# Mutating a minibinder against the ribonuclease VapC

The target was ribonuclease VapC from Verrucomicrobiota.

Target sequence: MIYFDSAYIAKFYLTEPDSARVKALAEAEGQVCCSIVGRVEVAQVFHRKFREDQVNREEARALFDQFDADCAAGLWTWLPLTHELAIEAAGAFRGLAPELALRTADAIHLASAKQHGLRAVFTNDSRMLAAAGAFKLGGKSI

Starting binder sequence: MTAEEKLEQLFRNFEKSLYIRELAFERAGGDTAKAEQVGDDVYASFRFYLRKAIQIIEEDARQ

Predicted starting complex, target first:
Amino acid sequence: MIYFDSAYIAKFYLTEPDSARVKALAEAEGQVCCSIVGRVEVAQVFHRKFREDQVNREEARALFDQFDADCAAGLWTWLPLTHELAIEAAGAFRGLAPELALRTADAIHLASAKQHGLRAVFTNDSRMLAAAGAFKLGGKSI
Amino acid sequence: MTAEEKLEQLFRNFEKSLYIRELAFERAGGDTAKAEQVGDDVYASFRFYLRKAIQIIEEDARQ
Repeated sequence: MIYFDSAYIAKFYLTEPDSARVKALAEAEGQVCCSIVGRVEVAQVFHRKFREDQVNREEARALFDQFDADCAAGLWTWLPLTHELAIEAAGAFRGLAPELALRTADAIHLASAKQHGLRAVFTNDSRMLAAAGAFKLGGKSI
Repeated sequence: MTAEEKLEQLFRNFEKSLYIRELAFERAGGDTAKAEQVGDDVYASFRFYLRKAIQIIEEDARQ
């Protein structure tokens, strides 16, 4: 099982230069997990692409529909956002180095990966990569 | 859902992904590099969906 952030999951639906490599990694690992907050973030990515005219209305509808269908088919393992997880994510900021500009959703991703025994988080986000060690995780990019 | 129903859902999901890729190909507008990228993306999607189908079959066989 491998942990992807929402941007890595979104690459399954958007044809980006690294999409094929991300999919090959997921295929090799066989099961991809992400915090349930990432399900919301993927939808936000599709909406942003539409707002920025990178996809038209028909394309945006197709992205939302395919993503919803994949979720219903169990393609993604969504990890729950529990009260206990929120407490751990919030607590991580107490000792976080001041130069680390970790956002709320980023902390939820890192805490979620840690709670479920993942050793790494796959992301291109520099904030998550820099902060992964504070959660006893490896931050990885491909 | 039964294994057969799960497999049918995955097949239809893969078919939907081809529609999205057709739209992306049209948007490429003759750009050869973008068209190749779409093709590589489709192949990688096919492999991932196939892996999921195999897992459904294997899980069903264990029950």

All structures here were computed, and every effect reflects a model's assessment of the predicted interface rather than a measurement.

## Polar contacts along both helices

Round 1 introduced S45I in the binder's second helix, and the modelled interface deteriorated. Ser45 had hydrogen-bonded to the target's Lys23, whereas isoleucine could only rest against it. A small hydroxyl probably suited that charged neighbor better than a branched hydrocarbon, so the starting design remained the parent sequence.

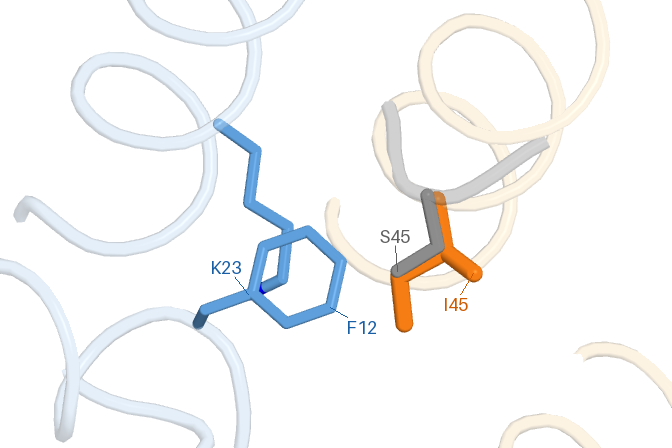
S45I near the target's Phe12 and Lys23, with the old side chain in gray, the new one in orange and target residues in blue. The close-ups each come from a single predicted structure, whose polar contacts are dashed; only those that persist from model to model count as bonds in the text.

Round 2 tried Y19M in the first helix, and the design ranked about the same. Tyr19 had hydrogen-bonded to the target's Glu58 and lain against Ala62, while methionine found no lasting partner. Those contacts apparently contributed little. The parent kept its tyrosine.

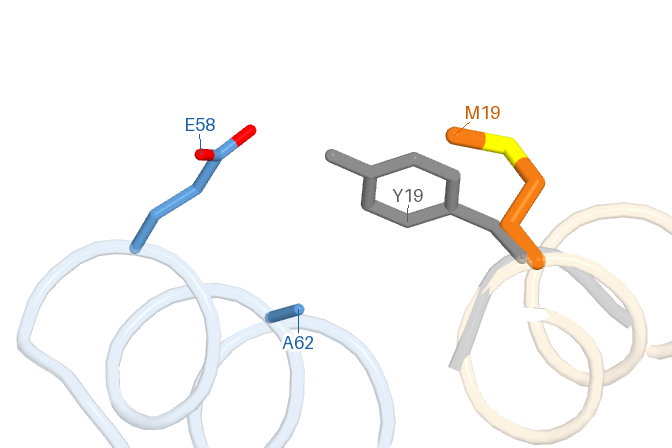
Y19M with the target's Glu58 and Ala62.

With R27A in round 3, predicted binding was essentially unchanged. Arg27, also in the first helix, had formed a salt bridge with the target's Glu59 and a hydrogen bond to the backbone of Gln54. Alanine lost both and was not adopted. Salt bridges exposed to water often add little, which may have been the case here.

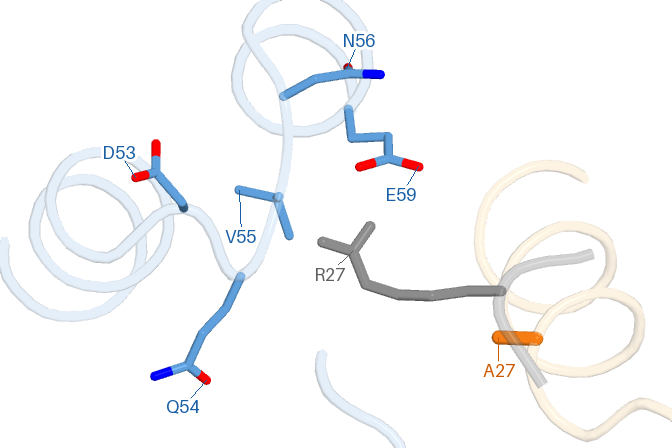
R27A beside the target's Gln54, Val55, Asn56 and Glu59.

## Around the target's Asp70 and Leu75

Round 4 made N13F in the first helix, and the variant ranked worse. Asn13 had sat against the target's Ala69, hydrogen-bonding to its backbone and to Asp70. With phenylalanine the model could not place the binder reliably, so there were no new contacts to interpret. The ring may have been too large for a spot so close to the target's helix.

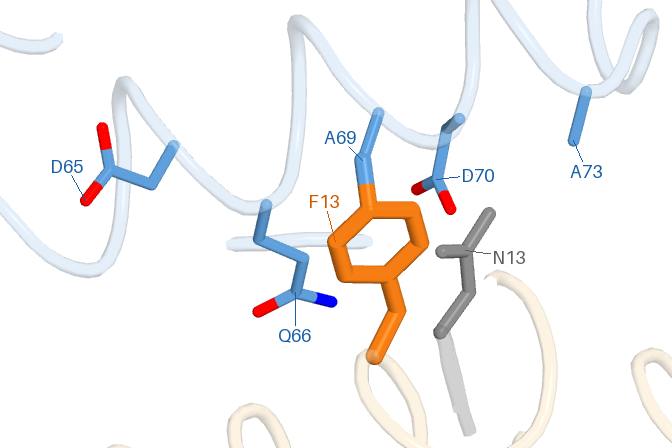
N13F facing the target's Gln66, Ala69, Asp70 and Ala73.

Round 5 combined L10I and Y49Q, giving a design expected to be a much weaker binder. Leu10, in the first helix, had only grazed the target's Leu75. Tyr49, in the second, had packed against Leu75 while hydrogen-bonding to Gln66 and Asp70. No trustworthy binding arrangement emerged for the mutant. Losing tyrosine's ring and reach seemed the likelier cause, but neither mutation was tested alone.

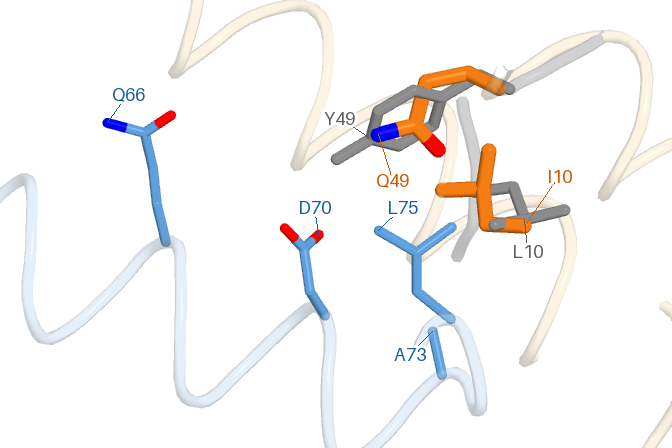
L10I and Y49Q with the target's Gln66, Asp70, Ala73 and Leu75.

K52V, in round 6, made no real difference to the ranking. Lys52 in the second helix had leaned on the target's Leu75, and valine did likewise, while the binder's Ser17 gained contact with Gln66 and its Phe48 with Val32. Lysine's charge thus appeared dispensable, though the parent retained it.

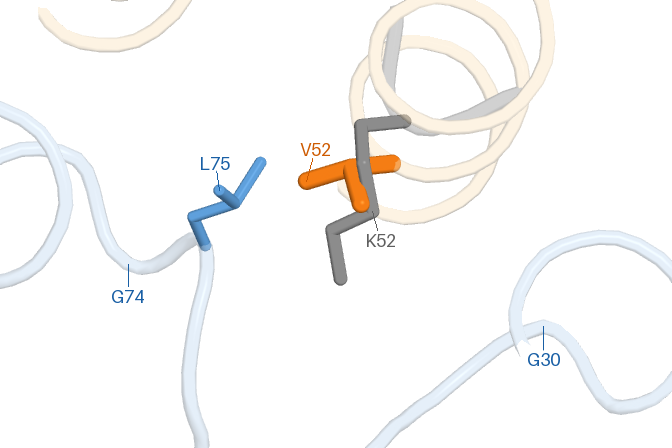
K52V near the target's Gly30, Gly74 and Leu75.

Round 7 tested F48A, and the modelled interface deteriorated sharply. From the second helix, Phe48 had nestled among the target's Phe12, Ala26, Glu27 and Leu75. The alanine variant could not be positioned with confidence. A methyl group cannot fill the space of a phenyl ring, so this single mutation pointed to Phe48 as a hydrophobic anchor.

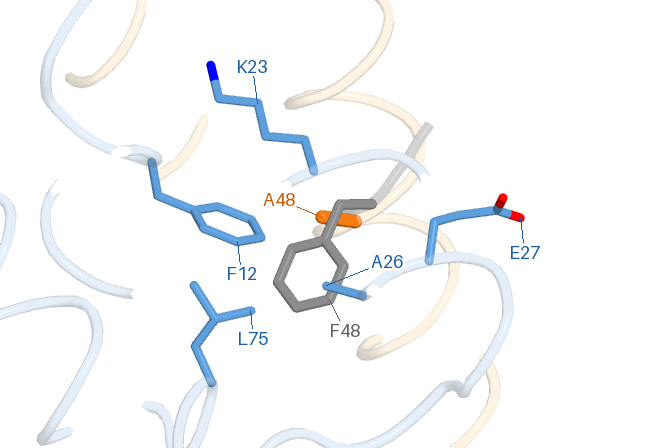
F48A among the target's Phe12, Lys23, Ala26, Glu27 and Leu75.

Round 8 paired Q9I with Y49W, and the result ranked far worse. Gln9 in the first helix had touched the target's Ala73, and Tyr49 had linked Gln66, Asp70 and Leu75. The mutant's placement was too uncertain to reveal contacts. Tryptophan is aromatic but bulkier than tyrosine and lacks its hydroxyl. Together with round 5, this suggested a specific need for tyrosine, although a second mutation clouded both results.

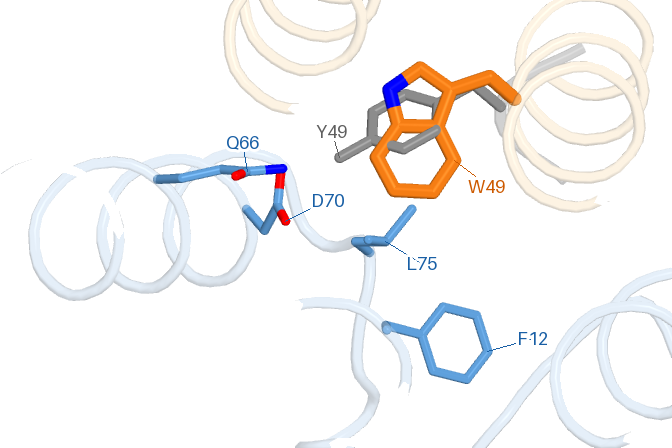
Y49W with the target's Phe12, Gln66, Asp70 and Leu75.

In round 9, N13Y was predicted to bind much more weakly. Asparagine's contacts with the target's Ala69 and Asp70 again gave way to a complex the model could not settle on. Tyrosine can hydrogen-bond, yet it fared no better than phenylalanine, which implicated size more than polarity.

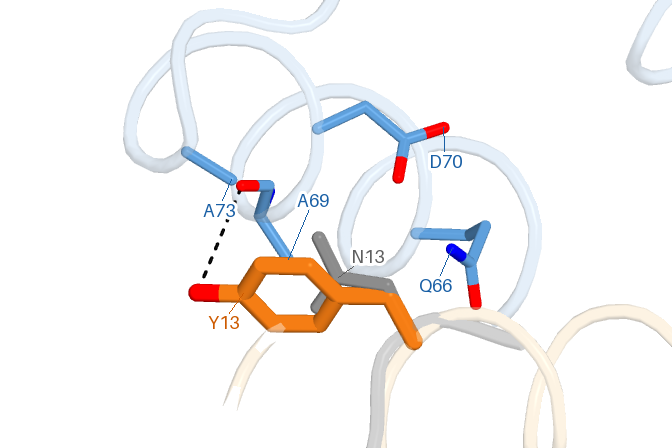
N13Y facing the target's Gln66, Ala69, Asp70 and Ala73.

## The second helix and its neighbors

Round 10 brought in D40F, and the design ranked worse. Asp40 in the second helix had only skimmed the target's Ala20, and phenylalanine did no more. Elsewhere a few contacts formed, including the binder's Lys52 with the backbone of Gly74, but its Asn13 lost the bond to Asp70 and its Ala44 left Ala20. The ring seemingly disturbed the fit without finding a pocket.

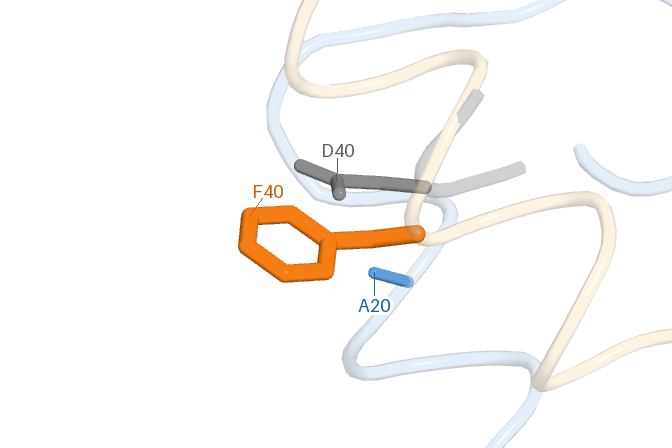
D40F beside the target's Ala20.

Round 11 tested V42A, and the modelled interface improved. Neither valine nor alanine at this second-helix position made steady contact with the target, and the only change was a lost hydrogen bond from the binder's Arg21 to the backbone of Tyr13. The contacts therefore did not explain the gain. Alanine's greater liking for helices, or altered packing inside the binder, may have helped. V42A entered the parent sequence.

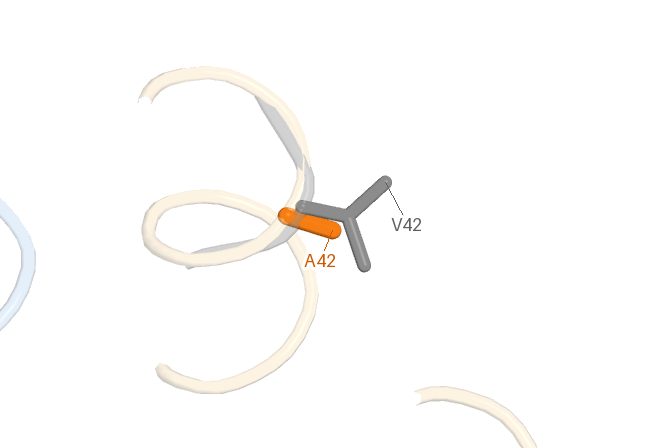
V42A, with no target residue close enough to be drawn.

Round 12 made K52R on that new parent, and it was expected to be a weaker binder. Arginine kept lysine's contact with the target's Leu75 and added a hydrogen bond to the backbone of Gly74. The binder's Leu10 and Phe48 also gained contacts, while its Ala44 parted from Ala20. These changes gave no clear explanation, though that same separation had accompanied D40F. Lysine stayed.

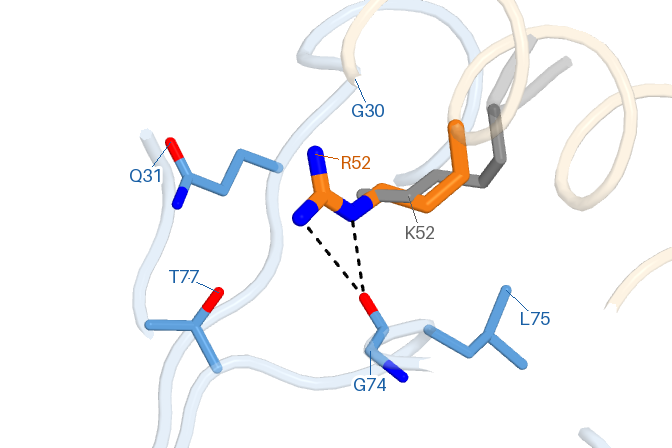
K52R near the target's Gly30, Gly74, Leu75 and Thr77.

Round 13 combined N13A and K52Q, and the design ranked far better. Ala13 gave up asparagine's hydrogen bonds to the target's Ala69 and Asp70, but still packed on Ala69 and kept a backbone hydrogen bond to Gln66. Gln52 stayed against Leu75 and added a hydrogen bond to the backbone of Gly30, while the binder's Phe48 reached Val32.

A small residue at position 13 may have let the helices sit closer, consistent with the poor results for aromatic rings there. Glutamine may also have had a suitable reach for the Gly30 loop. The credit could not be divided between the mutations, and both joined the parent sequence.

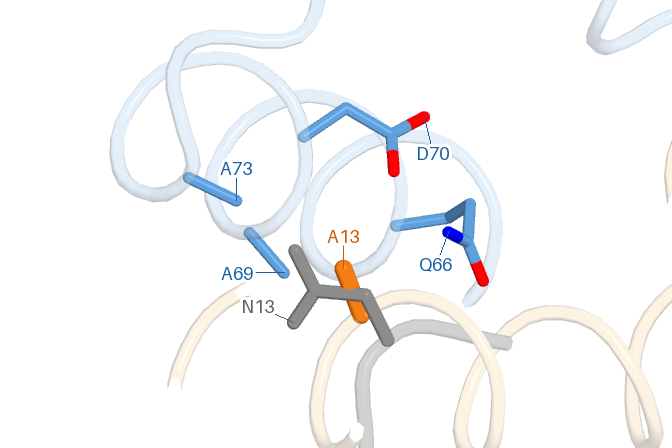
N13A facing the target's Gln66, Ala69, Asp70 and Ala73.

With D40Y in round 14, the modelled interface deteriorated badly. Whereas aspartate had just brushed the target's Ala20, tyrosine packed against Phe12, Tyr13 and Gln66 and hydrogen-bonded to Tyr13 and Asp70. Such different partners implied that the binder had shifted, and its Gln37 and Asp41 no longer packed on Thr15. As with phenylalanine, a ring here seemed to disrupt the existing fit, however attractive its own contacts looked. Asp40 was retained.

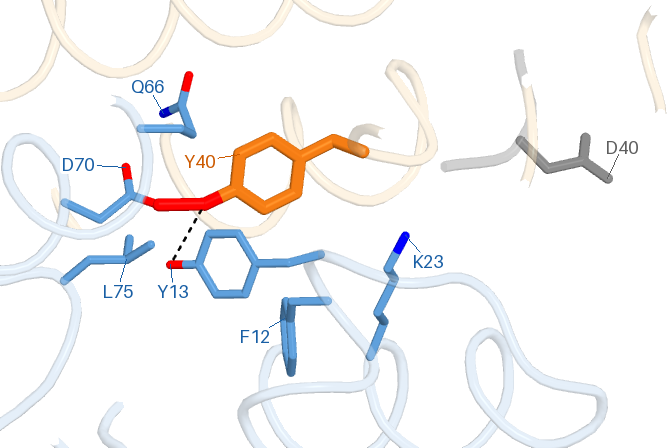
D40Y with the target's Phe12, Tyr13, Gln66 and Asp70, the old binder laid onto the new pose.

## The first helix and outlying positions

Round 15 introduced I20V in the first helix, and the variant was predicted to bind more tightly. Valine kept isoleucine's packing on the target's Ala62, Leu63 and Gln66. Along the same helix, the binder's Lys16 gained contact with Asp65, Ser17 with Gln66 and Leu23 with Glu58. Backbone hydrogen bonds to Gln66 were lost, as was Phe48's contact with Val32. Removing one carbon plausibly let the helix settle more snugly, and I20V was carried forward.

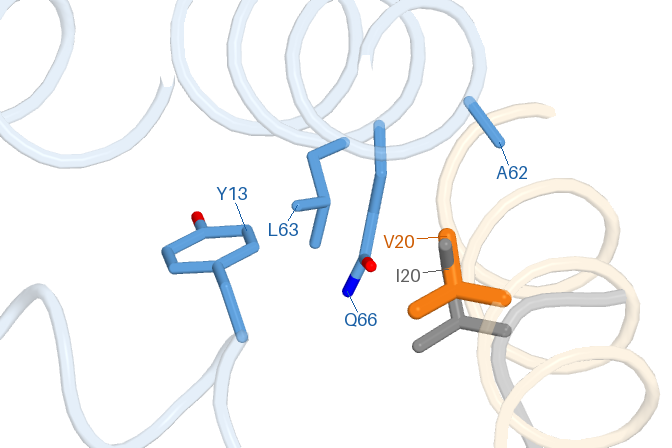
I20V against the target's Tyr13, Ala62, Leu63 and Gln66.

F11K, in round 16, left the ranking about where it was. Neither residue at this first-helix position engaged the target, which probably explained why such a large chemical change mattered so little. The parent kept Phe11.

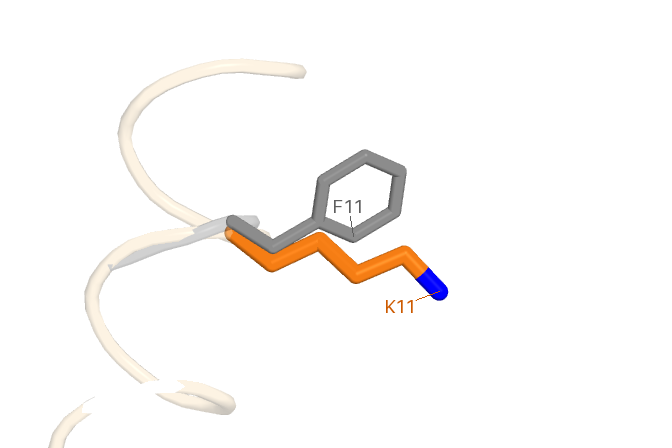
F11K, with no target residue within drawing range.

Round 17 paired A35Q with A53G, and the modelled interface held steady. Both second-helix positions lacked stable target contacts before and after, although the binder's Arg51 lost a hydrogen bond to the backbone of the target's Ala28. Glycine tends to destabilize helices, but no net cost showed for the pair. Neither mutation was kept.

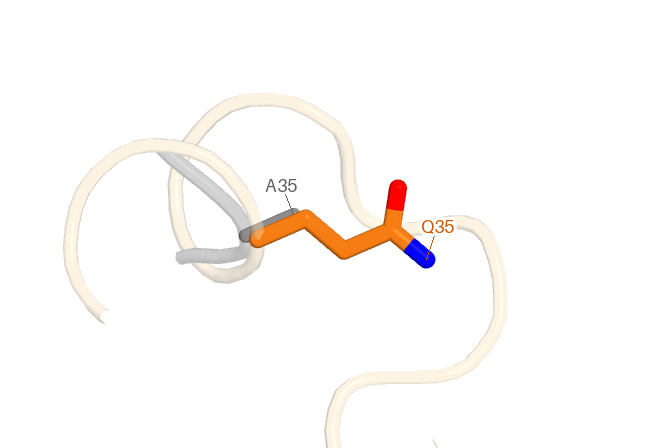
A35Q, with no target residue near enough to appear.

Round 18 tried K16A, and expected binding stayed much the same. Lys16 in the first helix had lain across the target's Asp65, Gln66 and Ala69, whereas alanine reached only Gln66. The binder's Arg21 also lost its hydrogen bond to the backbone of Phe12, along with its unfavorable closeness to the positively charged Lys23. These changes may have been minor or may have cancelled out, and the parent was unchanged.

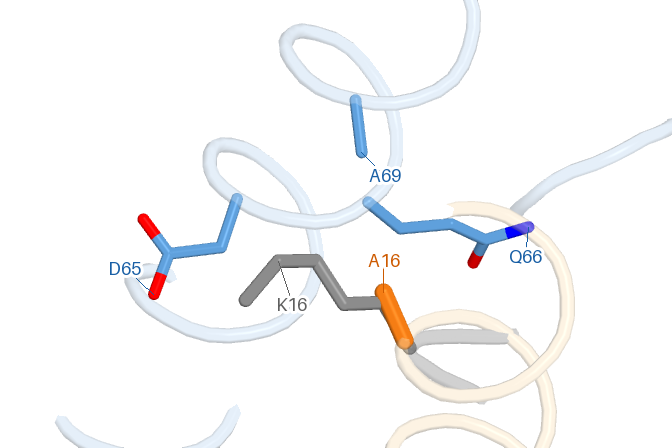
K16A with the target's Asp65, Gln66 and Ala69.

In round 19, Q9R ranked level with the parent sequence. Arginine preserved glutamine's packing on the target's Ala73 and added a hydrogen bond to the backbone of Ala72. That bond probably gained little over bonding to water, and Gln9 stayed.

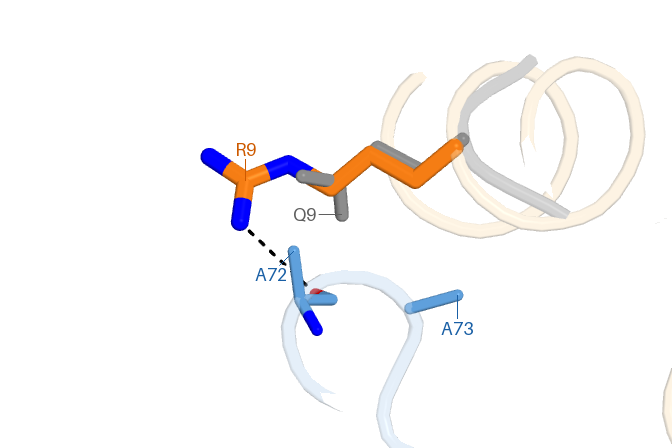
Q9R beside the target's Ala72 and Ala73.

## The resulting interface

The best design overall was the one from round 15, carrying N13A, I20V, V42A and K52Q. It ranked far better than the starting design, and its interface was predicted with confidence.

Final binder sequence: MTAEEKLEQLFRAFEKSLYVRELAFERAGGDTAKAEQVGDDAYASFRFYLRQAIQIIEEDARQ

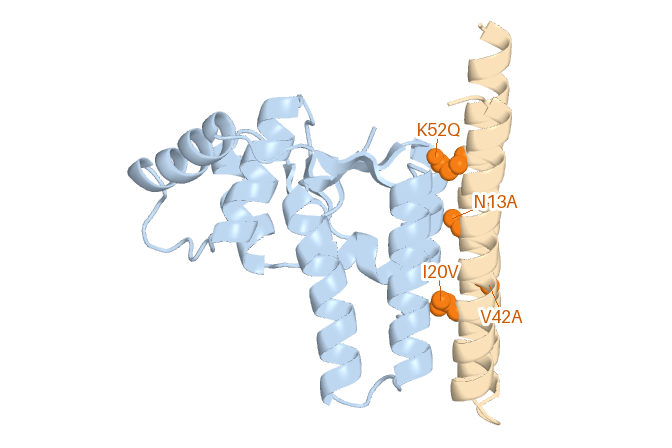
The whole final complex, with the target in pale blue, the binder in pale orange and side chains that differ from the start as orange spheres.

On the binder's second helix, the predictions favored a large hydrophobic anchor, Phe48, against the target's Phe12, Ala26, Glu27, Leu75 and Trp76. Beside it they favored Tyr49, with its ring on Leu75 and hydrogen bonds to Gln66 and Asp70, though that evidence came from double mutants. The small, polar Ser45 suited the target's Lys23. The binder's Asp41 and Arg47 formed salt bridges with Lys23 and Glu27 respectively, but were never tested.

On the first helix, the predictions favored compact side chains facing the target's helix from Ala62 to Asp70: valine at position 20 and alanine at 13. The latter was supported only together with Gln52, which hydrogen-bonded to the Gly30 backbone. Away from the target, alanine was preferred to valine at 42. Binder positions 9, 11, 16, 19, 27, 35 and 53 each tolerated a substitution without benefiting.

The changes to avoid, on these predictions, were aromatic rings at 13 or 40, isoleucine at 45, arginine at 52, removing the ring at 48 and probably replacing Tyr49. Additional contacts alone did not ensure a better ranking, and the model favored keeping the aromatic pair in place with modest side chains on the neighboring helix.